The target was a DUF424 family protein from Candidatus Aenigmatarchaeota archaeon.

Target sequence: MFVFKIYEQCNDVLLAIADSDIIGKTFEEGELSLAIDRAFYCGEKCSESDVAELIESATIVNASGNRIVSLLVERGFVDNKCVLKIGGLKHAQIVKIP

Starting minibinder sequence: RKISAYELLIILTEFWVLIMDNDPDLAKLIKKIMAEVNERLKNGDKNVSPKGIDDLDISEEEFEELMREAERAKERFEAELRQ

Backbone model:
């Protein structure tokens, strides 16, 4: 299961989406640290079937978690070369230019 | 200093959310920076310096100030979560 929040400003739609089971955890590798903040990611729940529509409607995507990131790569939304791995966590961002 | 493109994107995305309602011009600048960094990642450039942001009309000093503002905004947000 995934959790997500949507942030809208003018013509931009930011989707913050994460695997539900990592909310509240912090992942570190060297000096890089990524906290999976509940306030940033945890709004509504969705399933794998909802993800494509959410991604297609968003102009910016912030995705954290092995499940969500693997799905984005599998579906061709993000290039595997752009996937960050930190402390066993996968993270990816998508920025669409109008 | 050098910053990884991944770390920069994480910081900028959270900053965008924190200021989007209050400063739409800054939000547009942040999105342009995020797009440039993402393009560099696609081309294999995993490190970003202020001098490498050629497509944006922004000085090194302005870029570094933006990063400091982003860090302060994140610290305030995290402090509010502890309340």
């Amino acid at each position: 299961m995934f959790v997500f929040k949507i942030y809208e400003q003018c013509n931009d739609v930011l989707l913050a989406i994460a695997d539900s089971d990592i909310i509240g955890k912090t992942f570190e590798e060297g000096e890089l640290s990524l906290a999976i903040d509940r306030a940033f990611y945890c709004g509504e729940k969705c399933s794998e079937s909802d993800v494509a529509e959410l991604i297609e409607s968003a102009t910016i995507v912030n995705a954290s978690g092995n499940r969500i990131v693997s799905l984005l790569v599998e579906r061709g939304f993000v290039d595997n070369k752009c996937v960050l791995k930190i402390g066993g966590l996968k993270h990816a961002q998508i920025v669409k230019i109008p | 200093r050098k910053i990884s493109a991944y770390e920069l994107l994480i910081i900028l995305t959270e900053f965008w959310v924190l200021i989007m309602d209050n400063d739409p011009d800054l939000a547009k600048l942040i999105k342009k920076i995020m797009a440039e960094v993402n393009e560099r990642l696609k081309n294999g450039d995993k490190n970003v310096s202020p001098k490498g942001i050629d497509d944006l009309d922004i000085s090194e000093e302005e870029f570094e100030e933006l990063m400091r503002e982003a860090e302060r905004a994140k610290e305030r947000f995290e402090a509010e979560l502890r309340q």

However plausible they seem, the structures and binding effects described here were all computed, not measured.

## Step 1: M20F

M20F, in the binder's first helix, left predicted affinity about the same. Met20 had rested against the target's Tyr7 and Gln9, and the phenylalanine ring kept both while also reaching Glu8. Elsewhere, the second helix gained contacts, but binder Tyr6 lost some, including its hydrogen bond to the backbone of target Lys81. Gains and losses may have cancelled, and the starting design remained the incumbent.

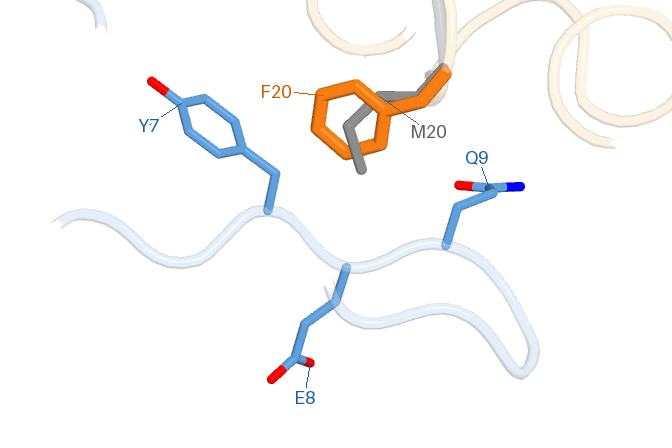
M20F, with the old side chain in gray, the new one in orange, and target residues Tyr7, Glu8 and Gln9 in blue. Only one of the repeated predictions is pictured each time, with dashes for its possible hydrogen bonds; the discussion ignores those that don't recur across predictions.

## Step 2: M20F+L41R

With M20F+L41R, the design was predicted to bind far worse. It could not be placed reliably on the target, so its new contacts were unknown. Because M20F alone had been harmless, suspicion fell on L41R, by itself or in combination. Leu41, in the second helix, had only grazed target Cys82, and a charge in place of this hydrophobic residue may have disturbed the binder's own packing.

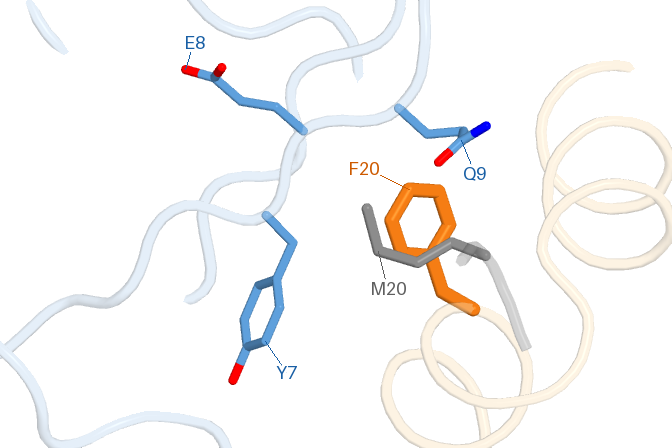
M20F beside target Tyr7, Glu8 and Gln9, with the variant overlaid on the earlier design's pose.

## Step 3: P24E

P24E made no real difference to predicted binding and was not kept. Pro24, in the binder's second helix, had lain just within reach of target Gln9, and glutamate merely brushed Gln9 and Cys10. The new charge found no partner at this edge of the interface.

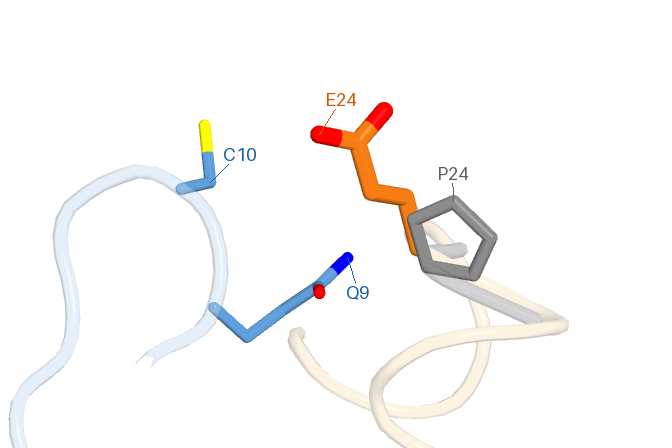
P24E near target Gln9 and Cys10.

## Step 4: K31R

K31R was predicted to diminish binding. Lys31, in the second helix, had lain against target Asp12 and Ile60 and formed a salt bridge with the aspartate. Arginine preserves the positive charge but spreads it over a broader, flat group, so it need not fit where lysine does. No dependable model of the complex emerged to explain the loss, and the incumbent kept its lysine.

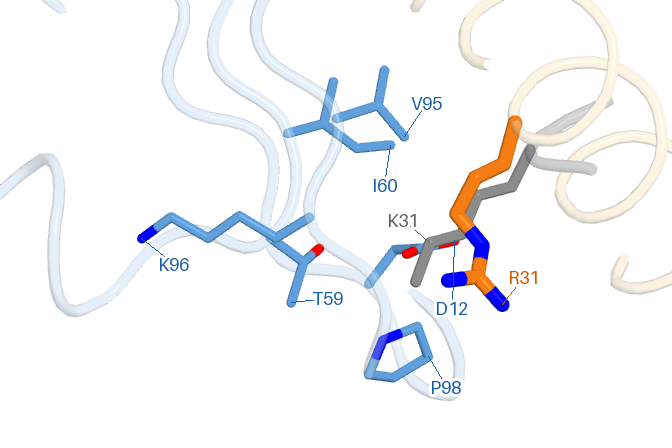
K31R among target Asp12, Thr59, Ile60, Val95, Lys96 and Pro98.

## Step 5: F77W

The third-helix replacement F77W was level with the incumbent by the score. Phe77 had scarcely reached target Asp37 and Phe40, whereas the larger tryptophan settled against both and against Ala39. Binder Lys42 also met target Cys82. The added contact brought no predicted benefit, so phenylalanine stayed.

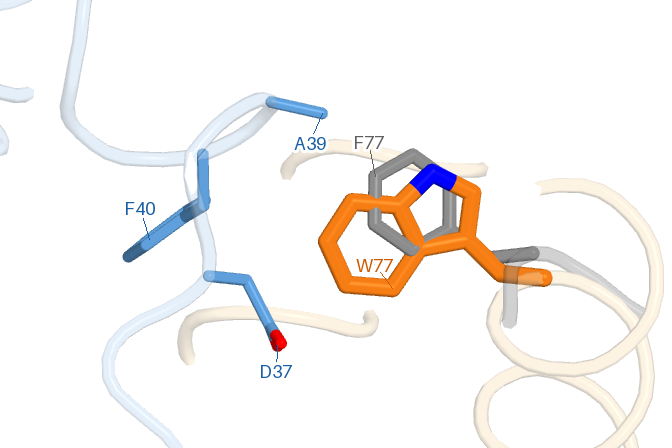
F77W with target Asp37, Ala39 and Phe40.

## Step 6: P24Q

Predicted affinity held steady with P24Q, which was not adopted. Like the glutamate before it, glutamine skimmed target Gln9 and Cys10, where proline had skimmed only Gln9. The agreement between a charged and a neutral side chain suggested that position 24 contributed little.

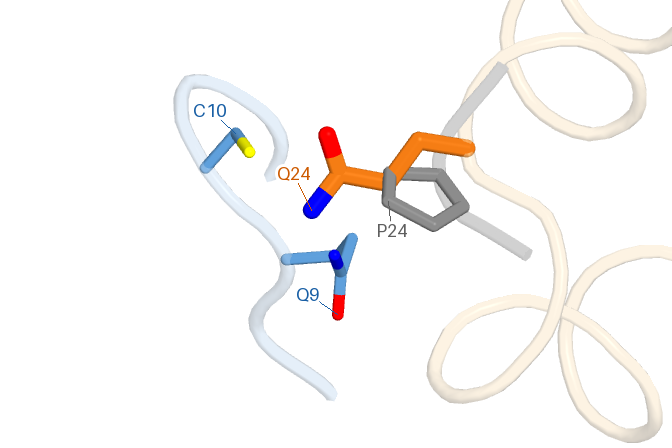
P24Q near target Gln9 and Cys10.

## Step 7: L9I

L9I, in the first helix, was predicted to bind about as well as the incumbent and was set aside. The backbone of Leu9 had hydrogen-bonded to target Gln93, while isoleucine made a packing contact with that residue instead. Binder Tyr6 lost its hold on target Lys81 and Cys82, and the second helix traded some contacts for others. Even an isomer could rearrange the modelled interface without a net gain.

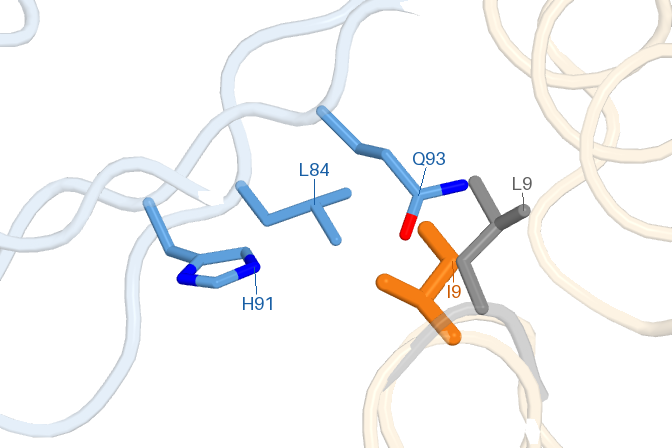
L9I beside target Leu84, His91 and Gln93.

## Step 8: W16I+K31N

After W16I+K31N, predicted affinity decreased sharply. Trp16, in the first helix, had spread across target Tyr7, Gln9, Asp12, Leu14 and Ile60, a surface too broad for isoleucine to cover. Asparagine at binder position 31 lacked the charge for the salt bridge to Asp12. Either loss could have mattered, but the two came together and the variant's position on the target was uncertain.

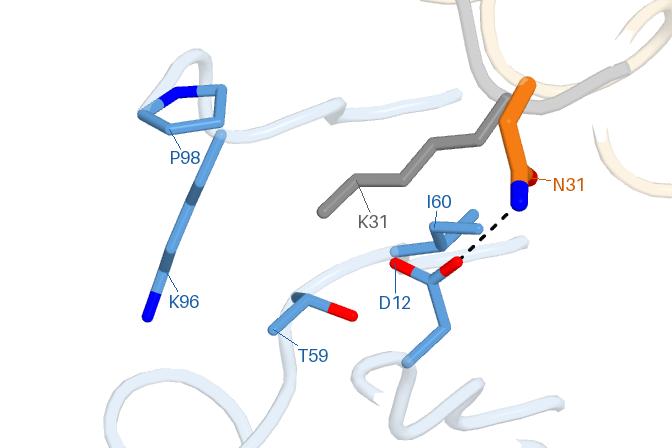
K31N with target Asp12, Thr59, Ile60, Lys96 and Pro98.

## Step 9: V17R+M20N

The first-helix pair V17R+M20N was inferior by the score and gave no trustworthy bound arrangement. Val17 had sat against a hydrophobic patch formed by target Tyr7, Leu14 and Phe40, with Met20 one turn along against Tyr7 and Gln9. Arginine may have been costly to bury there, and the short, polar asparagine may have covered Tyr7 poorly. Neither was tested alone.

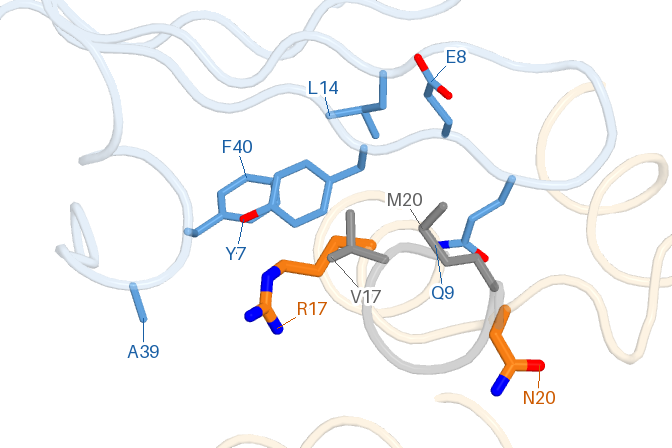
V17R+M20N facing target Tyr7, Glu8, Gln9, Leu14, Ala39 and Phe40.

## Step 10: Y6H+M20R

Y6H+M20R, at opposite ends of the first helix, was predicted to boost binding and became the incumbent. Tyr6 had hydrogen-bonded to the backbone of target Lys81 and leaned on Cys82, Val83 and Leu84. The smaller histidine bonded to the backbone of Cys82 instead and stayed against Leu84.

Arg20 preserved methionine's contacts with target Tyr7 and Gln9 and added a hydrogen bond to the Glu8 backbone. Arginine can suit such a site because its long stem packs while its tip donates hydrogen bonds. Binder Leu9 and Leu41 also gained packing, against target Gln93 and Cys82 respectively. The credit could not be divided between the two replacements.

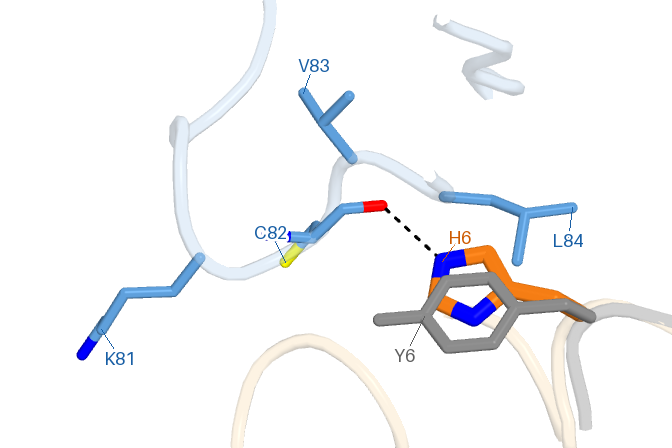
Y6H alongside target Lys81, Cys82, Val83 and Leu84.

## Step 11: R20L+M34S+L41P

R20L+M34S+L41P was far inferior to the new incumbent by the score. Leucine could not supply Arg20's side-chain hydrogen bond to target Glu8, and serine removed most of the nonpolar bulk that Met34 had set against target Val95. Proline, replacing the leucine next to target Cys82, lacks a backbone amide hydrogen and may have broken the second helix. With no reliable complex to inspect, these explanations remained inferences.

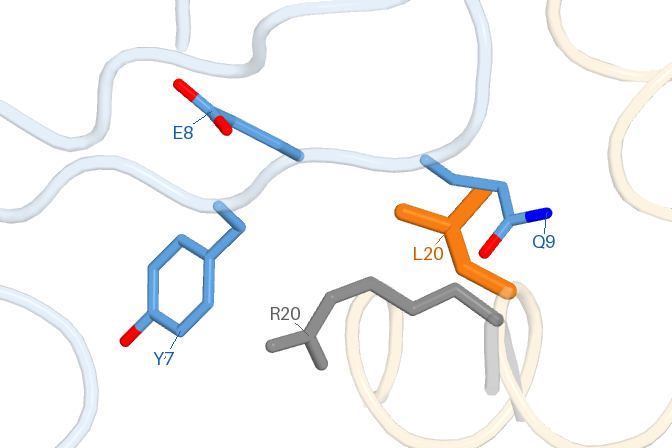
R20L near target Tyr7, Glu8 and Gln9, with the variant superimposed on the earlier design's pose.

## Step 12: E7N

E7N neither raised nor lowered predicted affinity appreciably, and the incumbent stood. Glutamate and asparagine at this first-helix position both lay against target Leu32. A leucine offers no partner for a charge, which may be why removing one mattered so little.

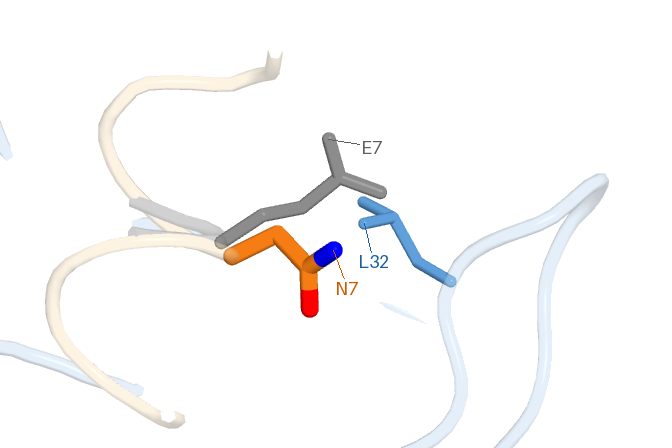
E7N next to target Leu32.

## Step 13: T13V+E39L

T13V+E39L roughly tied with the incumbent by the score and was not carried forward. Thr13, in the first helix, had touched target Leu14 and Asn62 and hydrogen-bonded to Gln93. Valine, similar in shape but without the hydroxyl, gave up that bond and touched Phe40 and Asn62. In the second helix, Leu39 lost glutamate's contact with target Ile97, and Lys31 lost a hydrogen bond to the target's Lys96 backbone. These interactions appeared dispensable, or else were compensated.

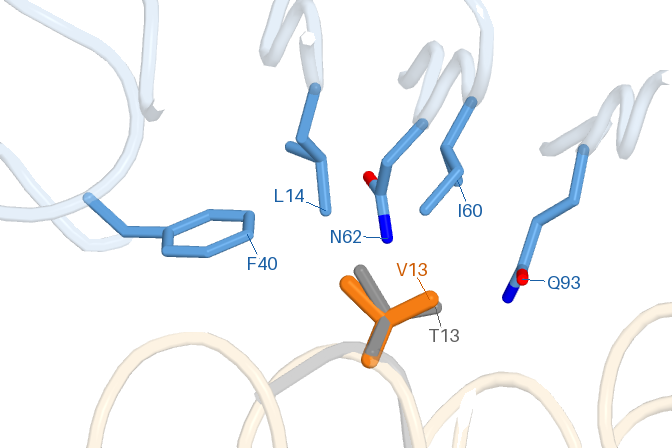
T13V among target Leu14, Phe40, Ile60, Asn62 and Gln93.

## Step 14: I10N+T13M+K31R

With I10N+T13M+K31R, predicted affinity increased, and all three replacements entered the incumbent. Ile10, in the first helix, had rested on target Leu34 and His91. Asparagine, whose amide both donates and accepts hydrogen bonds, instead bonded to Asn62, His91 and Gln93, a polar cluster on the target's strands. Met13 gave up threonine's bond to Gln93 but stretched across Leu14, Ile60, Asn62 and Gln93.

Arg31 retained the salt bridge to target Asp12, the contact with Ile60 and the bond to the Lys96 backbone, while exchanging Val95 for Pro98. Elsewhere, the backbone of binder His6 bonded to target Gln93, and a few packing contacts shifted. Since K31R alone had been unfavorable in step 4, either its companions outweighed it or arginine fitted the altered surroundings better.

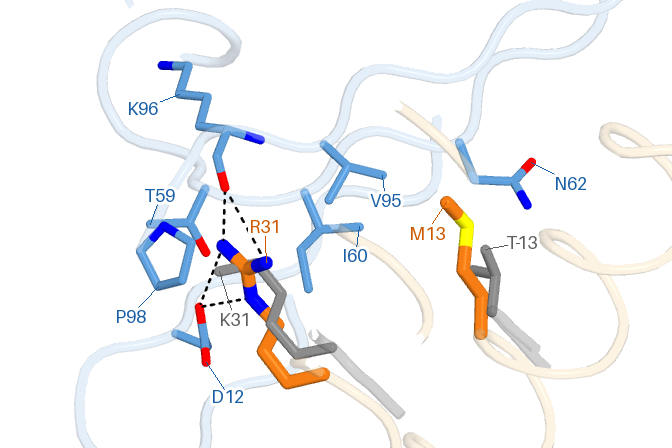
T13M+K31R with target residues including Asp12, Ile60, Asn62, Lys96 and Pro98.

## Step 15: R20L+E39P+L41K

The combination R20L+E39P+L41K was predicted to diminish binding greatly, and its placement on the target was unresolved. Leucine again removed the group that bonded to the backbone of target Glu8. Glu39 had only a glancing contact with target Ile97, as did Leu41 with Cys82 and Gln93, so any harm from proline and lysine may have come through destabilizing the second helix. No single cause was isolated.

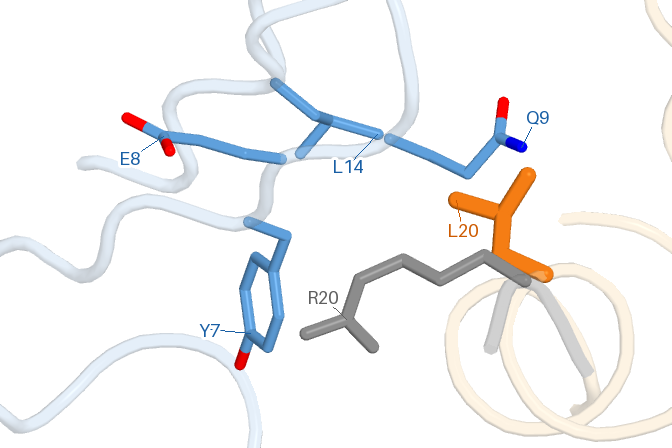
R20L beside target Tyr7, Glu8, Gln9 and Leu14, with the variant overlaid on the earlier design's pose.

## Step 16: S4N

S4N, in the loop before the first helix, was predicted to bind far better and became the incumbent. Ser4 had hardly reached target Leu32, whereas the larger asparagine lay against it. The gain belonged to this replacement alone, but that modest contact did not explain its size.

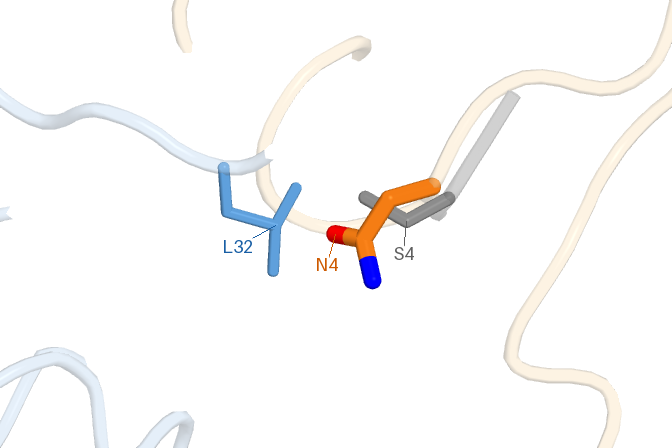
S4N next to target Leu32.

## Step 17: L81I

L81I left predicted binding essentially unchanged and was not retained. Leu81, near the end of the third helix, had made only slight contact with target Ala39, and isoleucine had no consistent contact at all. The position seemed too peripheral for this change of shape to matter.

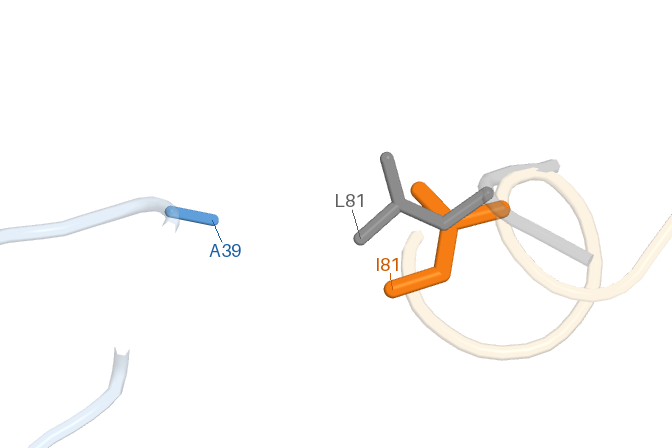
L81I near target Ala39.

## Step 18: V17A

On introducing V17A, predicted affinity decreased, so valine stayed. Alanine kept valine's contact with target Tyr7 and also met Phe40, while binder Lys74 gained a salt bridge to target Asp37. However, binder Asn10 lost both its hydrogen bond and its packing with target His91, and His6 no longer packed against target Gln93. The smaller side chain may have let the first helix shift away from the polar cluster.

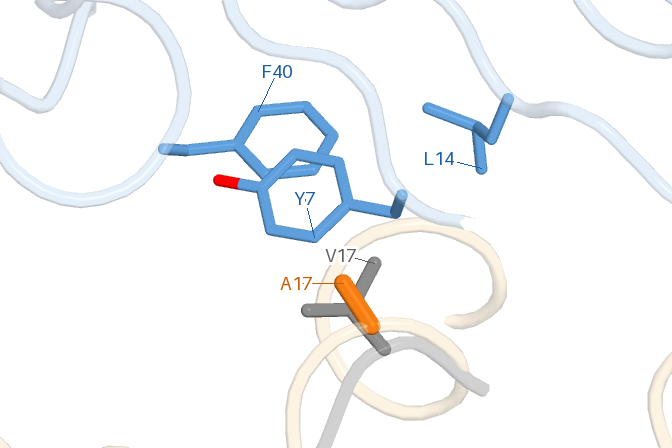
V17A facing target Tyr7, Leu14 and Phe40.

## Step 19: E7L+N47R

E7L+N47R was inferior by the score and was dropped. Glu7 had only brushed target Leu32 in the incumbent, whereas leucine nestled against Leu32 and Leu34. Binder position 47, in a loop, made no lasting target contact before or after. Meanwhile, binder Asn10 gained contact with Leu34 but lost its hydrogen bonds to target His91 and Gln93. That loss plausibly outweighed the new hydrophobic packing, although neither replacement could be blamed alone.

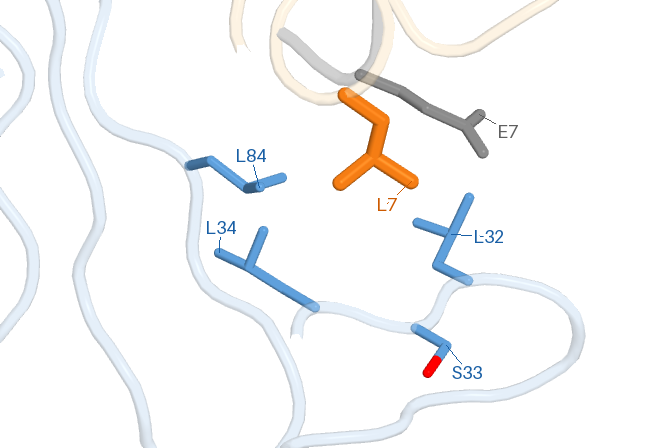
E7L with target Leu32, Ser33, Leu34 and Leu84.

## The resulting design

The best design overall was the incumbent from step 16. It carried S4N+Y6H+I10N+T13M+M20R+K31R, had a confidently modelled interface, and was predicted to bind far better than the start.

Final sequence: RKINAHELLNILMEFWVLIRDNDPDLAKLIRKIMAEVNERLKNGDKNVSPKGIDDLDISEEEFEELMREAERAKERFEAELRQ

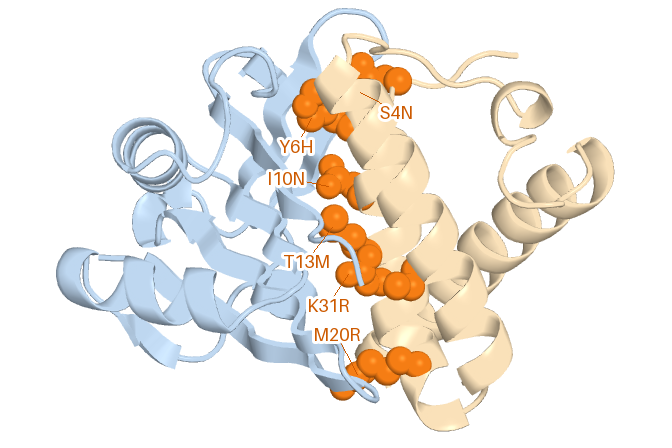
The whole final complex, with the target in pale blue, the binder in pale orange, and side chains that differ from the start as orange spheres.

## What this target wanted from a binder

The predictions favored an interface carried mainly by the first helix. Asn10 hydrogen-bonded to the target's Asn62, His91 and Gln93, with the long, flexible Met13 packed alongside. The broad ring of Trp16 and the compact, nonpolar Val17 covered the area around target Tyr7. At either end, His6 and Arg20 offered hydrogen bonds to the target's backbone. Just before the helix, Asn4 against target Leu32 gave the only gain traceable to a single replacement.

On the second helix, the favored designs kept a long, positive side chain at position 31 opposite target Asp12, although arginine succeeded only in company. Met34 supplied nonpolar contact with target Ile60, and Asn38 bonded to the backbone of target Val95.

The predictions argued against shrinking Val17 or adding contacts at the expense of Asn10's hydrogen bonds. Less directly, because the replacements came in groups, they disfavored a smaller residue at 16, a charge at 17 or 41, leucine or asparagine at 20, loss of the charge at 31, and proline at 39 or 41. The replacements tried at 9, 24, 77 and 81 offered no predicted advantage.